# Variants of a minibinder against N5-carboxyaminoimidazole ribonucleotide mutase

The target was N5-carboxyaminoimidazole ribonucleotide mutase.

Target sequence: MGSDSDLKIMQATATVLEQFQIPFEMTVASAHRSPQRAAEFASSARARGIKVIVAGAGHAAHLAGTMAAYTSLPVIGVPIDSSCLQGLDALLSTVQMPPGVPVATVSIGKPGAHNAGILAAQILALSDPKLANRLEVFKKEIAEDVAQKAQQLTINQ

Starting binder sequence: QNYRIHIWIETESDFPDFEIVRPKEGIARTADGEEITLEEFIAILEQYPDDQEARDLAAFLRSFLQ

All structures and binding effects here are computed estimates that await experimental confirmation.

## The loop between the strands and helix 2

Round 1 tested D17F. Binder loop residue D17 had touched target A29, hydrogen-bonded to the S30 backbone and formed a salt bridge with R33. The modeled complex suggested looser binding than for the parent sequence, meaning the best design so far, and the change was dropped. F17 kept no steady target contact, probably because a phenyl ring cannot replace a carboxylate's polar interactions.

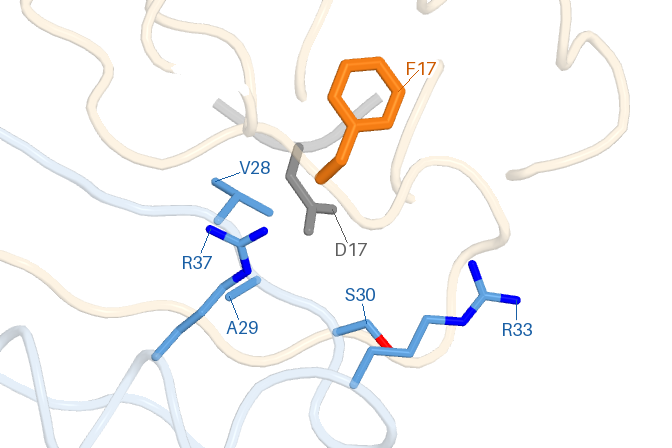
D17F, with the old side chain in gray, the new one in orange and target residues including A29, S30 and R33 in blue. Only one of the repeated predictions is pictured each time, with dashes for its possible hydrogen bonds; a bond that most other predictions lack is treated as absent in the text.

Round 2 made D56T in helix 2, where D56 had touched target K8 and hydrogen-bonded to S5 and, through its backbone, Q11. Predicted binding placed the variant below the parent sequence. T56 rested against target L7 and K8 without those hydrogen bonds, suggesting that the added packing did not repay their loss.

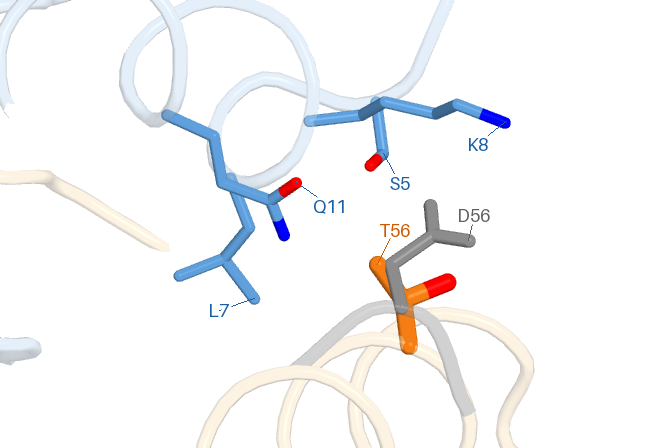
D56T beside target S5, L7, K8 and Q11.

Round 3 combined I9N+L57Y. I9 in strand 1 had contacted target D6, L7 and M10, and L57 in helix 2 had met L7 and V28. The variant was expected to bind about as potently as the parent sequence, which was retained. N9 kept target M10 and the backbone bonds to T27 and A29, while Y57 kept the leucine's partners. Intact strand pairing may explain the tolerance.

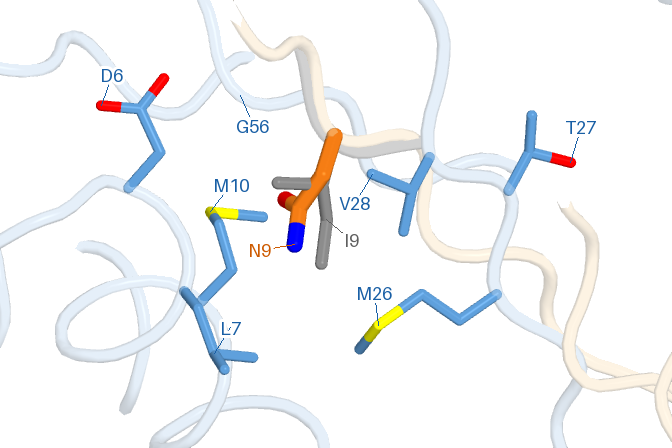
I9N near target D6, L7, M10 and T27.

Round 4 introduced F60Q in helix 2, replacing a ring that lay against target Q11, A14 and M26. Modeling indicated looser binding than for the parent sequence. Q60 touched target L7 and K8 instead, so the polar side chain probably left a largely nonpolar patch uncovered.

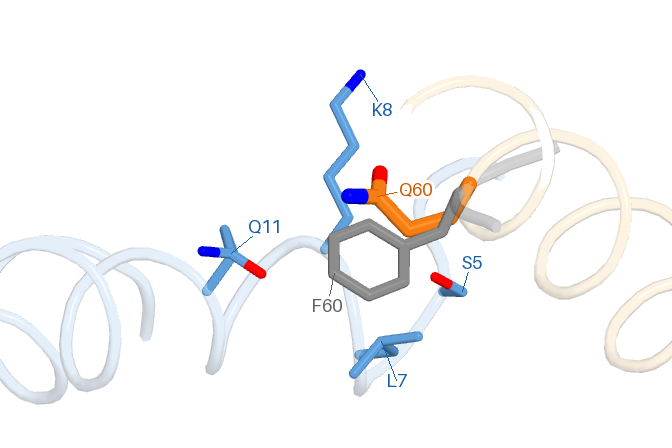
F60Q with target S5, L7, K8 and Q11, the old binder superimposed on the new pose.

## The paired strands

Round 5 tested W8L in strand 1. W8 had nestled among target T27, R37, A38, F41, A55, L63 and M67. The prediction put the change level with the parent sequence, and it was not adopted. L8 lost target R37, A38 and F41 but kept the rest, along with backbone bonds to V54 and G56. Binder I20 now reached target F41, which may have compensated.

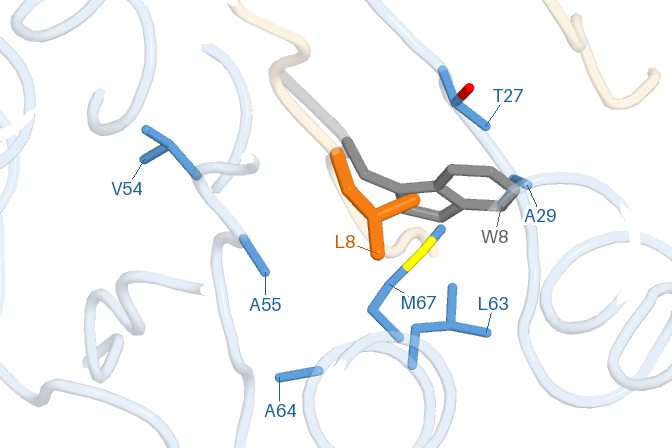
W8L among target T27, A55, L63 and M67.

Round 6 made F18M in strand 2, where F18 had engaged target V28 only through backbone hydrogen bonding. Computed potency was about equal to that of the parent sequence, which stayed in place. M18 preserved the pairing, which presumably did not require an aromatic side chain.

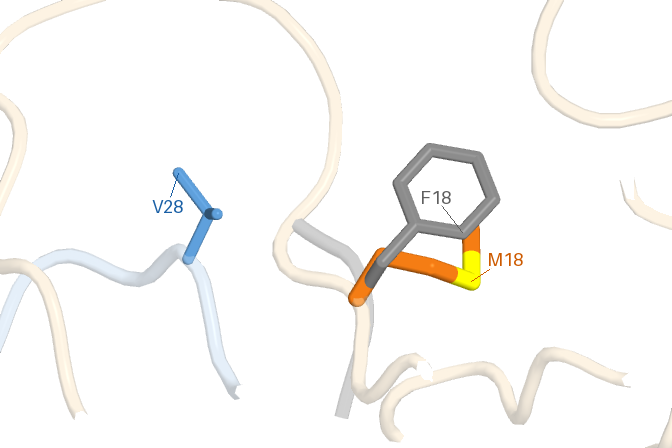
F18M beside target V28.

Round 7 joined F18W+D56M, altering the backbone partner of target V28 and the aspartate that met S5, K8 and Q11. The modeled complex pointed to weaker binding than for the parent sequence. W18 kept its pairing, whereas M56 only grazed target S5. Lost hydrogen bonds at position 56 would agree with round 2, although neither change was tested alone.

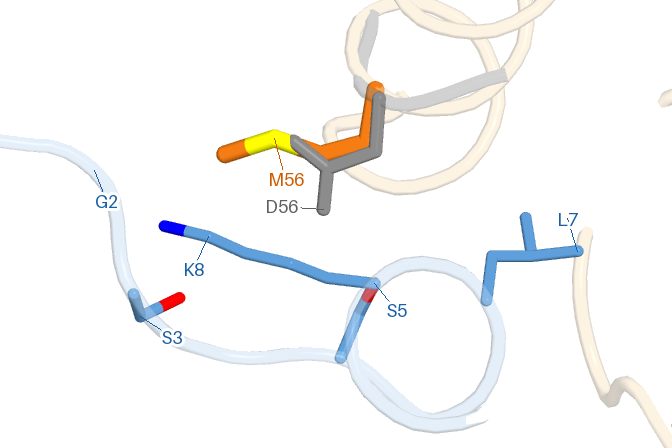
D56M near target S3, S5, L7 and K8.

Round 8 examined H6Y+R22H. H6 in strand 1 had hydrogen-bonded to target E25 and T27 and contacted M26, F41 and I50, while R22 in strand 2 formed a salt bridge with E25. The pair fell far below the parent sequence in predicted binding. Y6 retained the packing and a bond to target T27, but its side chain no longer bonded to E25 or the T27 backbone. H22 met target P23 and F24 without the salt bridge. Together the changes probably deprived target E25 of important polar partners.

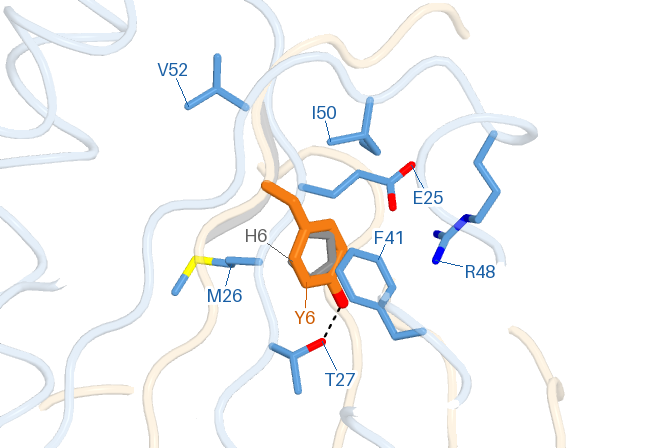
H6Y among target E25, T27, F41 and I50.

## The face of helix 2

Round 9 tested F60I at the ring covering target Q11, A14 and M26. The binder was predicted to be less potent than the parent sequence. I60 contacted target L7 and Q11 but missed A14 and M26, suggesting that hydrophobicity was insufficient without the ring's reach.

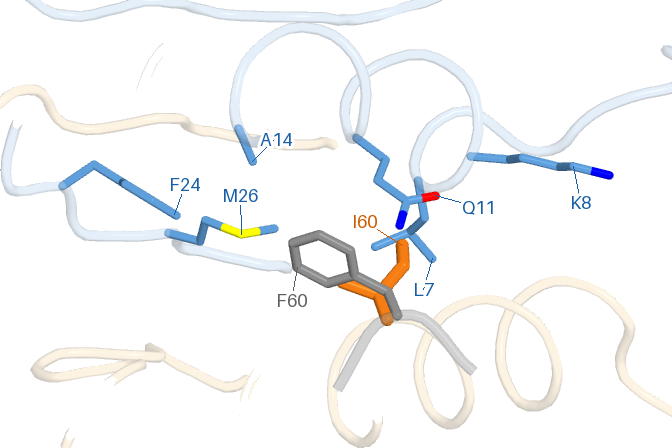
I60 and F60, the two sides of the F60I change, with target L7, Q11, A14 and M26.

Round 10 replaced the same phenylalanine through F60V. Modeled binding was looser than for the parent sequence. V60 also touched only target L7 and Q11. Glutamine, isoleucine and valine had all lost target A14 and M26, a plausible common cause.

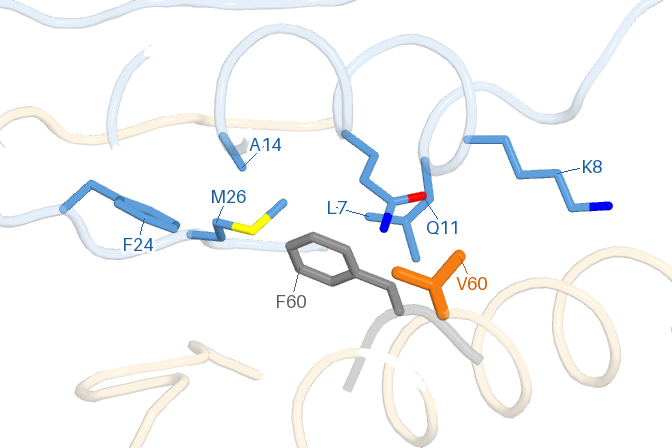
F60V with target L7, Q11, A14 and M26.

Round 11 combined D56N+L57Y, at neighbors that had contacted target S5, K8 and Q11, and L7 and V28, respectively. The calculation ranked the pair below the parent sequence. Y57 kept its partners, but N56 merely brushed target S3, D4 and L7. Because L57Y had been tolerated alongside I9N, D56N was the likelier cause, hinting that even a similarly sized amide could not replace the carboxylate.

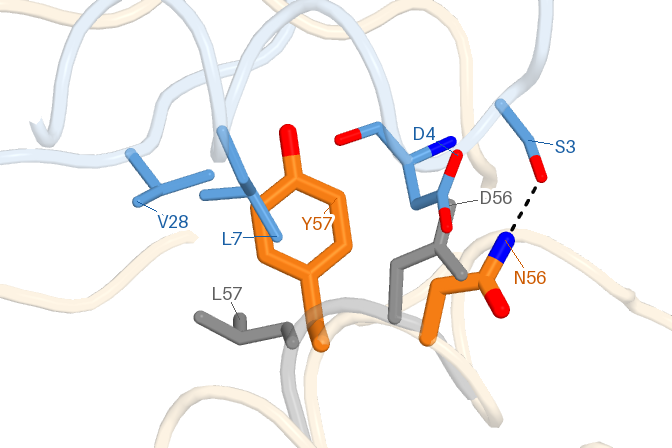
D56N+L57Y with target S3, D4, L7 and V28, the old binder superimposed on the new pose.

Round 12 made F64Y near the end of helix 2, where F64 had leaned on target E18. The change was predicted to make the binder more potent than the parent sequence and was carried forward. Y64 kept the contact and added a hydrogen bond to target E18. Its hydroxyl likely gave the carboxylate a donor while the ring continued to pack.

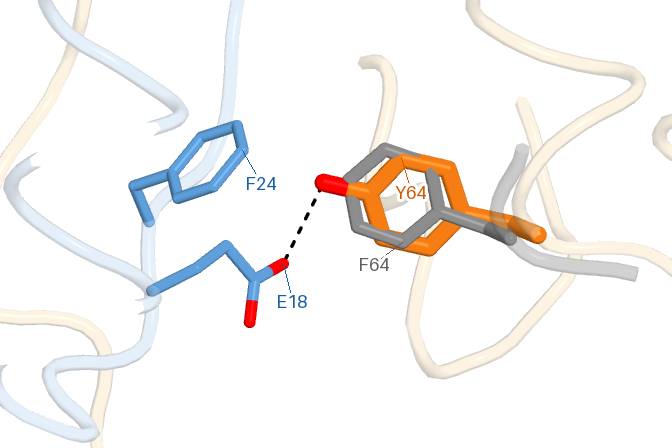
F64Y beside target E18 and F24.

## Strand ends and the helices

Round 13 tested I9V+F41A. I9 had contacted target D6, L7 and M10, whereas binder F41 in helix 1 had no lasting target contact. The model suggested essentially unchanged binding, so the F64Y variant remained the parent sequence. V9 kept its contacts and added target M26, and A41 stayed off the interface, consistent with a conservative exchange at the binding surface.

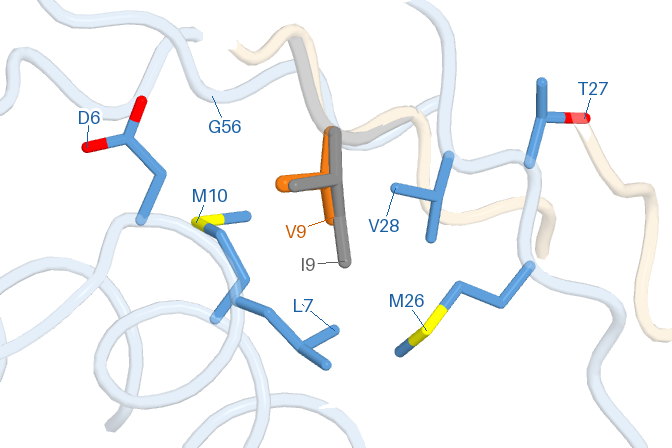
I9V among target D6, L7, M10 and M26.

Round 14 paired E12Y+L57I. Loop residue E12 had touched and hydrogen-bonded to target H59, and L57 had bridged target L7 and V28. Predicted binding lay far below that of the parent sequence. Y12 contacted target H32 and H59, bonding to the G58 backbone rather than to H59, while I57 lost V28. Either the altered loop bonding or a poorer fit of the β-branched isoleucine could have been responsible.

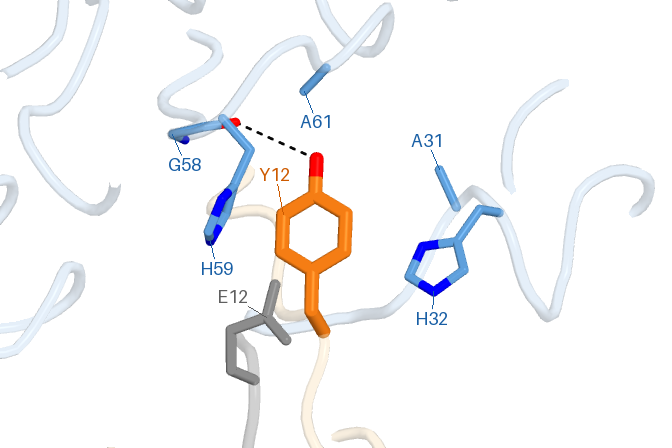
E12Y near target H32, G58 and H59.

Round 15 examined T11F+D56Y. T11 in strand 1 had paired with the backbone of target A29 and A31, while D56 bonded to target S5 and touched K8. The variant was expected to be much less potent than the parent sequence. F11 kept the pairing and added target D6 and V28, and Y56 retained only K8. Losing the S5 bond matched the other D56 replacements, though bulk at position 11 may also have contributed.

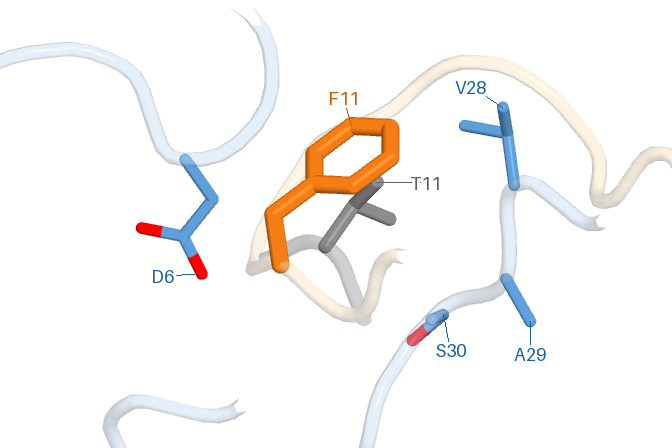
T11F with target D6, V28, A29 and S30.

Round 16 made E10V+F60A. E10 in strand 1 had touched target A31 and L63, and F60 had covered Q11, A14 and M26. The modeled complex suggested much looser binding than for the parent sequence. V10 added target A57 and a backbone bond to G56, but A60 scarcely reached L7 and Q11, and binder R22 lost its salt bridge to target E25. Removing the ring was a plausible cause, but its share was not isolated.

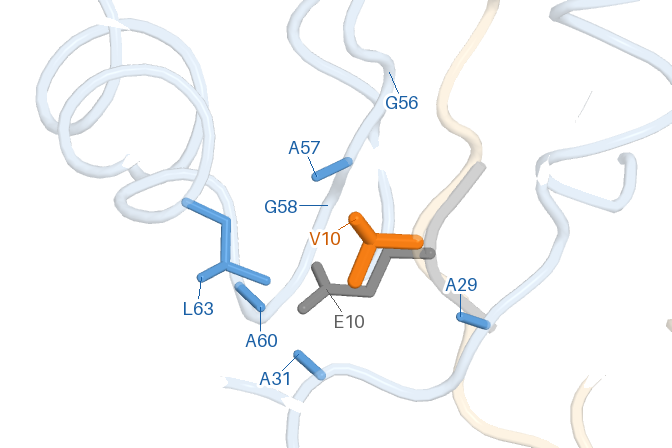
E10V among target A31, G56, A57 and L63.

Round 17 tested F41A+E53N. Binder F41 had no steady target partner, while E53 in helix 2 touched target S5 and lay near the like-charged D6. The prediction placed the pair above the parent sequence, and both changes were carried forward. N53 hydrogen-bonded to target D6 and the backbone of D6 and L7, and also rested against L7. A41 remained off the interface and had appeared in the neutral pair of round 13. Trading repulsion for hydrogen bonds was therefore the likelier explanation, although E53N was never tested alone.

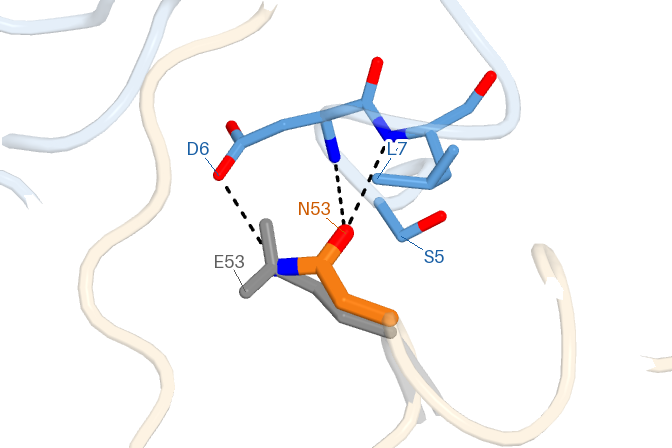
E53N beside target S5, D6 and L7.

Round 18 combined V21Q+N53T. V21 in strand 2 had paired with the target M26 backbone, and N53 had bonded to target D6 and L7. Computed potency was far lower than for the parent sequence, which was retained. Q21 lost the pairing and only skimmed target R48, while T53 made marginal contact with S5 and L7. Both the strand and the helix appeared to lose their hold, and their effects could not be separated.

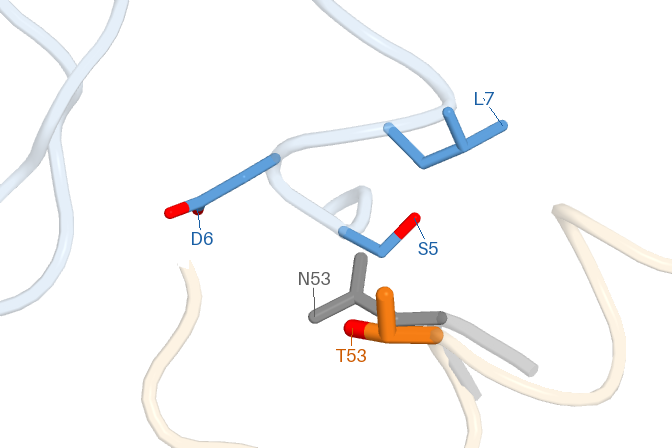
N53T beside target S5, D6 and L7.

## The complete interface

The best design overall carried F41A+E53N+F64Y and was predicted to bind far better than the starting sequence.

Final binder sequence: QNYRIHIWIETESDFPDFEIVRPKEGIARTADGEEITLEEAIAILEQYPDDQNARDLAAFLRSYLQ

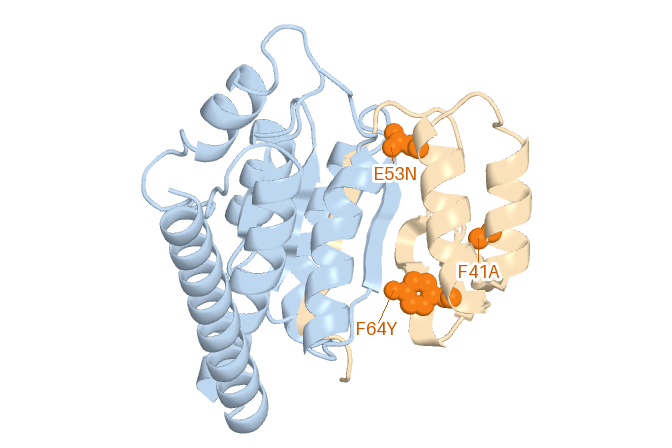
The final complex, with the target in pale blue, the binder in pale orange and the side chains of F41A+E53N+F64Y as orange spheres.

The predictions favored a binder that paired its strands with the target's backbone, with nonpolar I5 and I7 against target L17 and F24. Around that core they favored complementary polar groups: H6 and R22 toward target E25, and D17 toward target R33. Binder positions 8, 9 and 18 were more permissive, accepting leucine at 8, methionine at 18 and, within paired changes, valine or asparagine at 9.

Along helix 2, the favored pattern was a neutral amide at 53 for target D6 and L7, aspartate at 56 for S5, a side chain at 57 spanning L7 and V28, phenylalanine at 60 over A14 and M26, and tyrosine at 64 for E18. The predictions argued against smaller or polar residues at 60, replacement of D17 or D56, an acidic residue at 53, and combinations that disrupted strand pairing or stripped target E25 of its polar partners.